A nanobody at the helical face of a RidA family protein

An aspartate near the end of a helix, followed closely by a tyrosine and a proline, marked the site on a bacterial RidA family protein where this nanobody was docked. Every structure and binding effect described here came from prediction rather than measurement.

Target sequence: MLDPKSVPLSPAIAAGDFLFLSGQIAFGPDGAMAGDDIASQTHQVFRNIQAVLATHGATLENVVNATVYLTDPEDFAAFNTVYADYFPGTPPARTTVIAGLLAGARVELTVIARQSSKDTASGPGM

Starting nanobody: QVQLVESGGGLVQPGRSLRLSCAASGYELSLSGTAWYRQAPGKQRELVASITRSGITDYADSVKGRFTISRDNGKNTVYLQMNSLKPEDTAVYYCNVVSKDYWGQGTQVTVSS

Modelled complex:
């Protein structure tokens, strides 16, 4: 069971201008895998990434690097169809590989985002 | 300012149809995929249907064959046609722009005899 709250990892770590996210698989808010197919899982993975980015005031537009792990090479085309809609402008640099994944996941995705340090320093200026 | 406004919800009897609309302003829906989600009381928000920029659609198993997502770029609007409605379809329905994580405030659909 890969519950981020029960394993020794941070959802994200800021270092300089960069925000490093832990890999996300398609666990929904209730802890269950979101569907069995690559399209449903890819949507959920992105929602999980967006949720983590938002806690740091970031969006997918801030993502500069993505590492994609797929379990089945036949999922590549369908994965890309969904993936492309999350990056309608210039997509981040990307590595995609086939790997074994935990918890029955078909996809795992980690991203690095870039923010200005001024954005984080000026936010709570009250 | 980006706004997504859902409409078309209401109270209907089982077996009837509704069409939901999601009208966008301040953002062109053709630039990103759009999805419909729903949230029933006491439940988590769940994906119902999605349409990509290129028009490829996908549906949750629970609604396949009954619901149809479509987009009218000229009106900057995405629709959800909901046929053969069941009590378990009762929820607030939300429209989402997937790349930007923009959400509307939702429209209530209630299916009850």
């Amino acid at each position: 069971m890969l519950d981020p709250k029960s394993v020794p990892l941070s959802p994200a770590i800021a270092a300089g201008d960069f925000l490093f996210l832990s890999g996300q698989i398609a666990f929904g808010p209730d802890g269950a895998m979101a569907g069995d197919d690559i399209a449903s899982q890819t949507h959920q993975v992105f929602r999980n990434i967006q949720a983590v980015l938002a806690t740091h005031g970031a969006t997918l537009e801030n993502v500069v690097n993505a590492t994609v792990y797929l379990t089945d090479p036949e999922d590549f085309a369908a994965f890309n169809t969904v993936y492309a809609d999350y990056f309608p402008g210039t997509p981040p640099a990307r590595t995609t590989v086939i790997a074994g994944l935990l918890a029955g996941a078909r996809v795992e995705l980690t991203v690095i985002a870039r923010q200005s340090s001024k954005d984080t320093a000026s936010g709570p200026g009250m | 300012q980006v706004q997504l406004v859902e409409s078309g919800g209401g109270l209907v009897q089982p077996g009837r149809s509704l069409r939901l609309s999601c009208a966008a302003s301040g953002y062109e829906l053709s630039l990103s995929g759009t999805a419909w989600y729903r949230q029933a009381p006491g439940k988590q928000r769940e994906l119902v249907a999605s349409i990509t920029r290129s028009g490829i659609t996908d549906y949750a198993d629970s609604v396949k064959g009954r619901f149809t997502i479509s987009r009218d770029n000229g009106k900057n609007t995405v629709y959800l046609q909901m046929n053969s409605l069941k009590p378990e379809d009762t929820a607030v329905y939300y429209c989402n722009v997937v790349s930007k994580d923009y959400w509307g405030q939702g429209t209530q659909v209630t299916v009850s005899s």

Numbering runs sequentially along each chain and follows no antibody scheme. The aspartate, the target's Asp85, formed hydrogen bonds with the binder's backbone at Gly33 in CDR1 and Arg53 in CDR2. CDR3 lay across the target's Gln50, Tyr86 and Pro88, while framework residues met its His43 and Arg47. Each mutant was made from, and compared with, the best design so far, called the parent.

The first mutant combined S99G and K100I in CDR3, and its predicted engagement of the target fell far below the parent's. The binder's Ser99 had rested against the target's Tyr86 and Pro88, and its Lys100 had formed a salt bridge with the target's Glu61. The swaps removed a small side chain and a complementary charge, and no reliable pose emerged. Either loss could have been responsible.

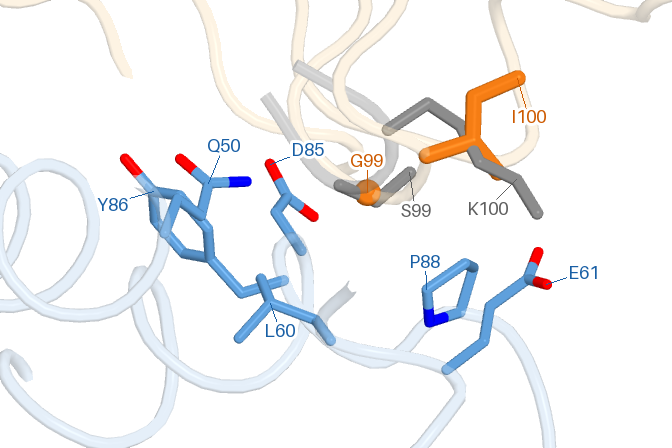
S99G and K100I near the target's Glu61, Tyr86 and Pro88, with old side chains gray, new ones orange and target residues blue. Here and below, any dashes link polar atoms that lie close in one sampled model; a bond that most other predictions lack is treated as absent in the text.

S50N, in CDR2, was predicted to leave the binder about as able to bind as before. Serine had only grazed the target's His43, whereas the longer asparagine packed against it. The added contact brought no evident benefit, and serine stayed.

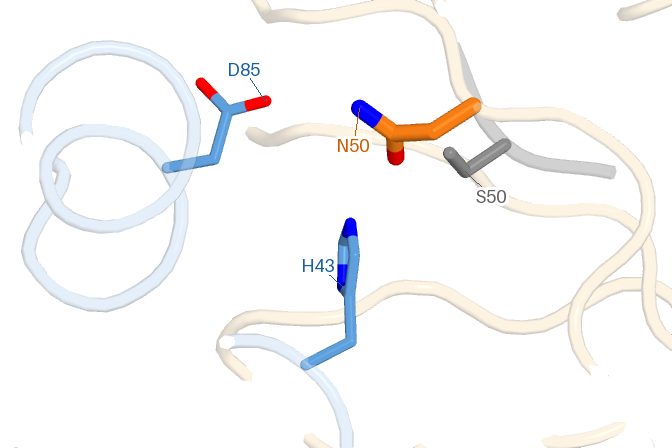
S50N beside the target's His43 and Asp85.

The mutant carrying S32T in CDR1 and T52L in CDR2 was predicted to associate more readily, and it became the parent. Thr32 donated a hydrogen bond to the backbone of the target's Asp85, which serine had scarcely reached. Leu52 kept the old threonine's contact with Asp85 and extended to the target's Thr81 and Val82, whose methyl groups suit a hydrocarbon partner. The binder's Ser50 also gained a hydrogen bond to the target's His43. The credit could not be divided between the swaps.

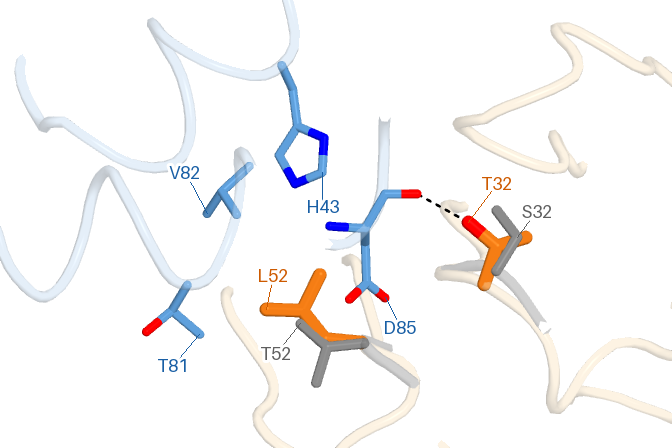
T52L and S32T with the target's His43, Thr81, Val82 and Asp85.

L31D, in CDR1, essentially left predicted binding as it was. Leucine and aspartate both only brushed the target's Pro88, so the position was probably too peripheral for its chemistry to matter. The swap was set aside.

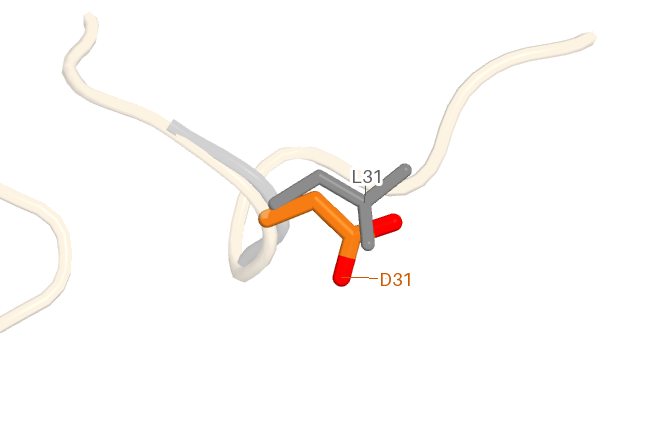
L31D, with no target residue close enough to be drawn.

As a result of S99D and D101N in CDR3, computed affinity dropped sharply. In the parent, Ser99 lay on the target's Tyr86 and Pro88, while Asp101 made only glancing contact with the target's Gln50. The mutant had no dependable pose. A carboxylate may have been poorly accommodated against the two rings, although that swap was not tested alone.

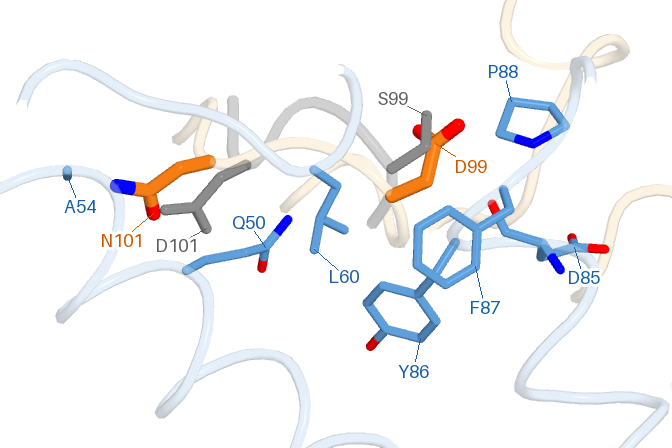
S99D and D101N laid onto the parent's pose, near the target's Gln50, Tyr86 and Pro88.

Once I56V was in CDR2, predicted affinity was higher, and the swap was kept. Isoleucine had hardly touched the target's Thr81, yet valine, one carbon smaller, packed against it. The shorter branched side chain probably let this part of the loop settle against the helix.

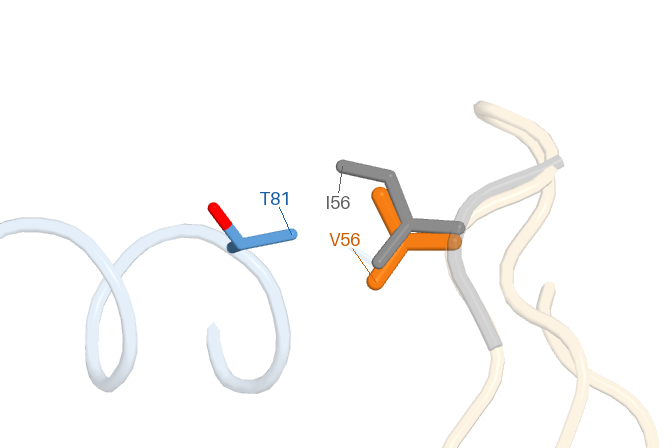
I56V beside the target's Thr81.

R53W in CDR2, with S99N and D101Y in CDR3, greatly reduced modelled engagement. The binder's Arg53 had formed a salt bridge with the target's Asp85 and hydrogen bonds to the backbone of its Ala84 and Pro88. Arginine suits a helix end, where carbonyl oxygens lie exposed, and tryptophan has neither its charge nor its fan of donors. The other swaps altered side chains facing the target's Tyr86, Pro88 and Gln50. No convincing pose remained to distinguish the effects.

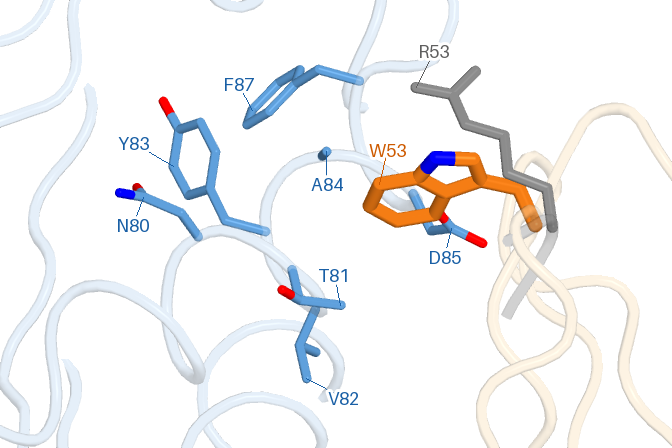
R53W laid onto the parent's pose, near the target's Ala84, Asp85 and Phe87.

G33N in CDR1, with V98T and D101K in CDR3, was expected to leave the binder much less able to bind. The binder's Gly33 had bonded through its backbone to the target's Asp85, a close approach that a side chain might obstruct. Its Val98 had packed on the target's Asp85 and Tyr86 and made a backbone hydrogen bond to Gln50, and threonine put a hydroxyl in place of one methyl. Lys101 reversed a charge beside that glutamine. The mutant could not be placed with confidence.

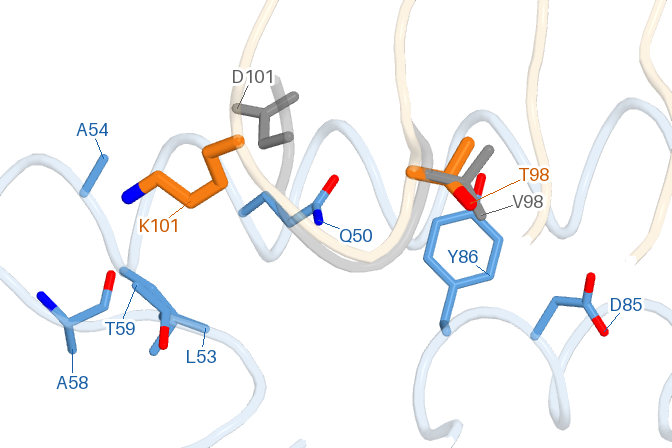
V98T and D101K laid onto the parent's pose, near the target's Gln50, Asp85 and Tyr86.

The mutant with G33I, R53D and S99R, one swap in each CDR, was predicted to associate far less readily. Its placement was uncertain, but the parent's contacts suggested several difficulties. Aspartate at binder position 53 would set like charges where the salt bridge to the target's Asp85 had been. Isoleucine and arginine also added bulk where small residues had met the target's Asp85 and Tyr86.

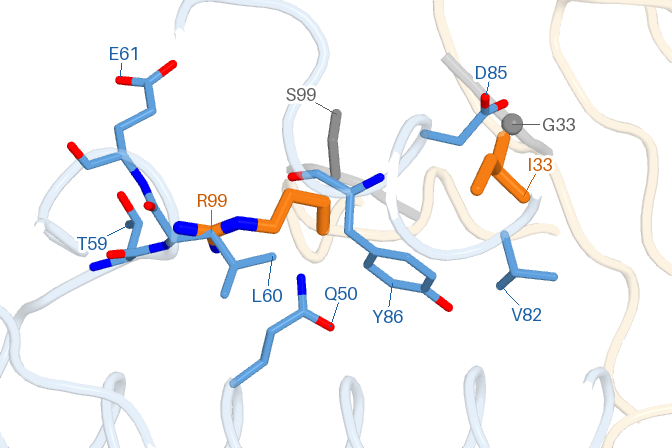
S99R and G33I laid onto the parent's pose, near the target's Glu61, Asp85 and Tyr86.

What G33A, D58E and S99Y did together was cut predicted binding severely. The binder's Asp58, in CDR2, had packed on the target's Ala39, close to the like charge of its Asp37, and glutamate preserved that mismatch. Alanine added a methyl near the target's Asp85, and tyrosine brought a large ring where serine had fitted against Tyr86 and Pro88. Crowding was plausible, but there was no trustworthy pose to confirm it.

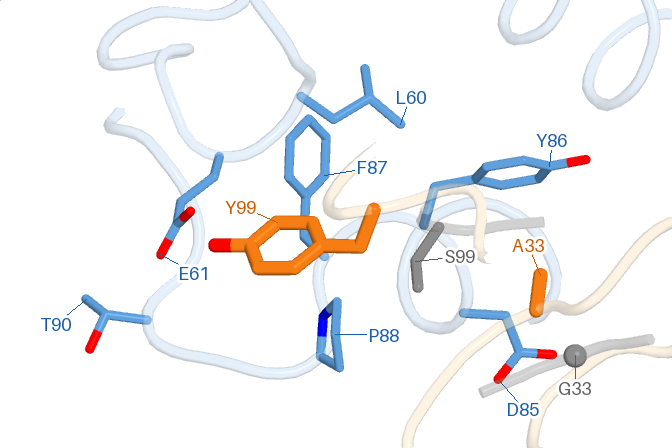
S99Y and G33A near the target's Asp85, Tyr86 and Pro88.

With T32I, G33S and R53K, computed affinity decreased steeply. All three binder positions had formed hydrogen bonds with the target's Asp85. Isoleucine lacked the hydroxyl of Thr32, serine added a side chain at Gly33, and lysine kept the charge of Arg53 without its broad guanidinium group. The pose became indeterminate, perhaps because the network was disturbed from several sides at once.

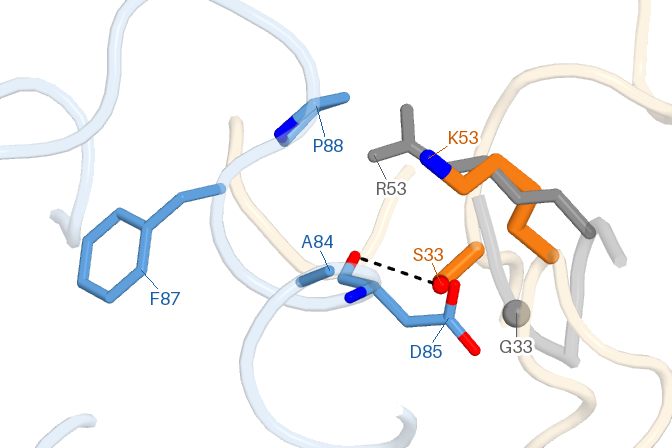
R53K and G33S near the target's Ala84, Asp85 and Pro88.

Once T32I, S99L and D101R were in the sequence, expected affinity was far lower. Isoleucine again removed the hydroxyl facing the backbone of the target's Asp85, while leucine and arginine enlarged the side chains next to its Tyr86, Pro88 and Gln50. No credible pose resulted, although the binder's Gly33 and Arg53 were both intact.

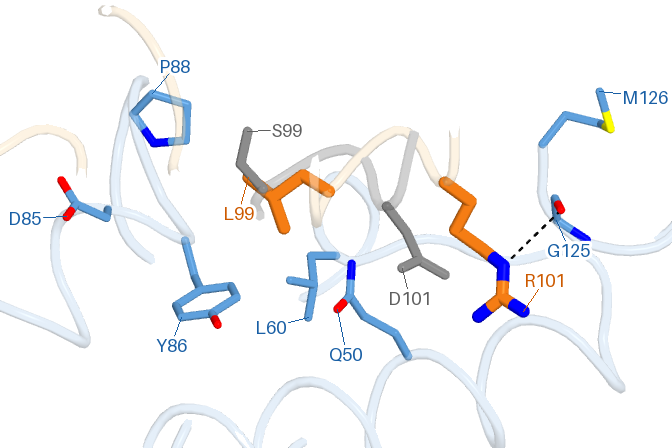
S99L and D101R near the target's Gln50, Tyr86 and Pro88.

The modelled effect of G33I, S50H and V56I was a large reduction in engagement. Histidine replaced the small hydroxyl that had bonded to the target's His43, and Ile56 undid the valine that had packed on its Thr81. Earlier parents had held a clear pose with Ile56 and this mutant did not, so added bulk at binder position 33 or 50 seemed the likelier cause.

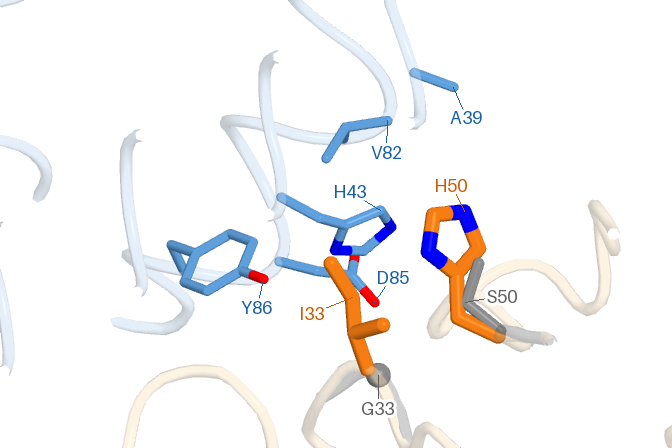
S50H and G33I laid onto the parent's pose, near the target's His43, Val82 and Asp85.

G55D, in CDR2, was predicted to leave the binder roughly as capable of binding as the parent. Neither residue made a lasting contact with the target, so the new charge presumably faced solvent. The parent was retained.

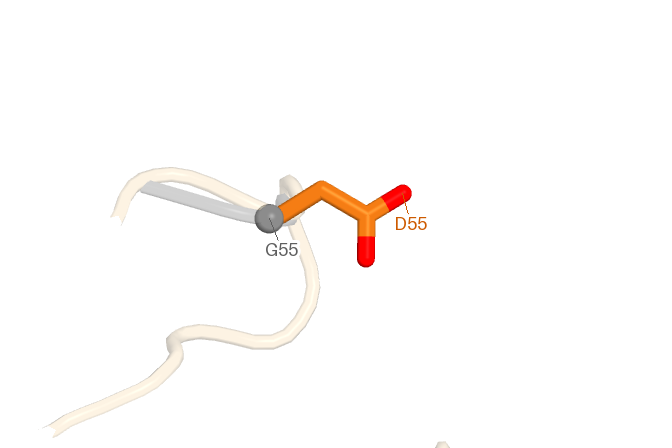
G55D, with no target residue near enough to appear.

The L52Q mutant was predicted to associate far less readily than the parent. Glutamine still packed on the target's Thr81 and Val82 and even gained a hydrogen bond to Thr81. However, leucine's contact with the target's Asp85 disappeared, as did the packing of the binder's Val56 on Thr81. This single swap suggested that a new hydrogen bond could not repay the loss of a close nonpolar fit. Leucine stayed.

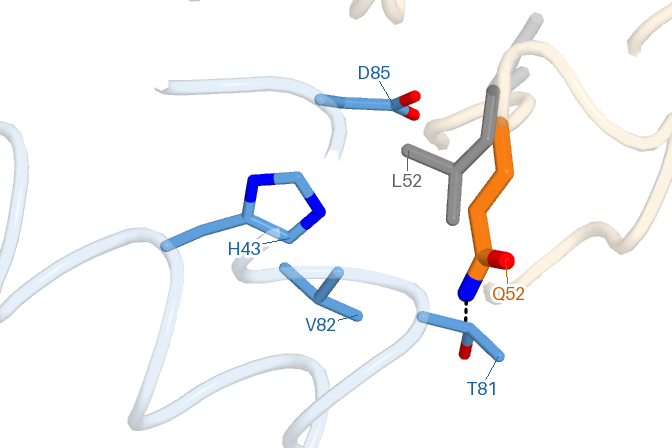
L52Q among the target's His43, Thr81, Val82 and Asp85.

Together, L31D, G55D and D58H boosted predicted binding, and all three were carried forward. Asp31 remained marginal to the target's Pro88, and Asp55 had no stable contact. His58 kept the packing on the target's Ala39 while removing the negative charge near its Asp37. Since the first two swaps had each made little difference alone, relief of that repulsion was the likeliest explanation, though D58H was never tried by itself.

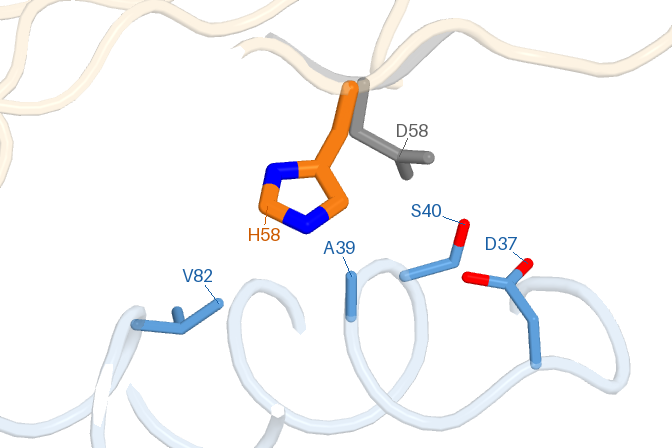
D58H near the target's Asp37, Ala39 and Ser40.

As a result of L52T, R53K and S99A, computed affinity decreased, and the parent stood. Thr52 lost leucine's contact with the target's Val82. Lys53 kept its backbone hydrogen bond to the target's Asp85, but lost the salt bridge and the bonds to Ala84 and Pro88. Ala99 packed on the target's Tyr86 and Pro88 as serine had. The contacts therefore pointed to the CDR2 swaps and suggested that a small residue could stand in for Ser99.

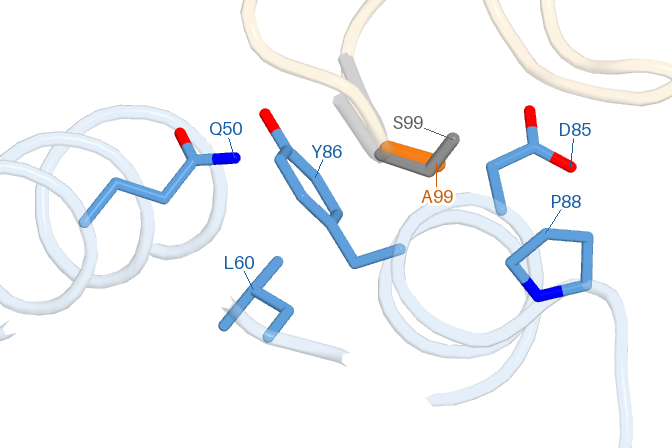
S99A beside the target's Asp85, Tyr86 and Pro88.

With T32S, L52M and D101N in the sequence, predicted affinity was higher, and this mutant became the parent. Ser32 kept threonine's hydrogen bond to the backbone of the target's Asp85, and Asn101 packed on the target's Gln50 as aspartate had. Met52 retained leucine's contacts and also reached the target's His43. Its longer, flexible, nonpolar side chain offered a plausible reason for the gain, but the other swaps may have contributed.

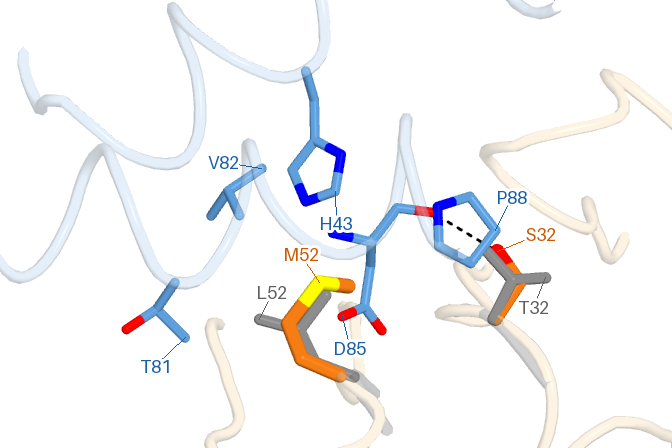
L52M and T32S with the target's His43, Thr81, Val82 and Asp85.

That mutant was the best design overall, with a confidently modelled interface and far better predicted binding than the starting nanobody. It differed from the start by L31D, T52M, G55D, I56V, D58H and D101N. In its model, the binder's His58 also formed hydrogen bonds with the target's Asp37 and Ser40.

Final nanobody: QVQLVESGGGLVQPGRSLRLSCAASGYELSDSGTAWYRQAPGKQRELVASIMRSDVTHYADSVKGRFTISRDNGKNTVYLQMNSLKPEDTAVYYCNVVSKNYWGQGTQVTVSS

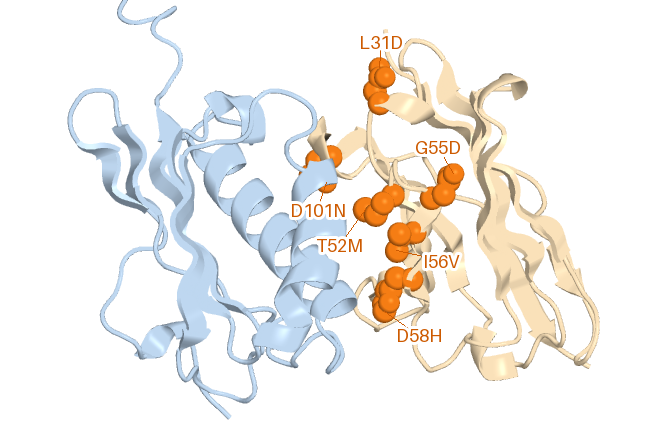
The whole final complex, with the target pale blue, the binder pale orange and side chains that differ from the start as orange spheres.

The predictions favored a binder that surrounded the target's Asp85 and its helix end with hydrogen bond donors: a hydroxyl at position 32, the backbone of Gly33, and arginine at 53. They favored methionine or leucine at binder position 52 against the target's Thr81 and Val82, a compact valine at 56, and histidine at 58 facing the target's Asp37. The binder's Ser50 served at the target's His43, although asparagine was tolerated. In CDR3, the best designs kept Val98 and a small residue at 99 against the target's Tyr86, with Lys100 paired to its Glu61. Binder positions 31 and 55 accepted aspartate with little effect.

The clearest thing the predictions disfavored was glutamine in the nonpolar seat at binder position 52. They also argued against any side chain at 33, bulk or charge at 99, replacement of Arg53 and an acid at 58, although those cautions rested on mutants that carried several swaps at once.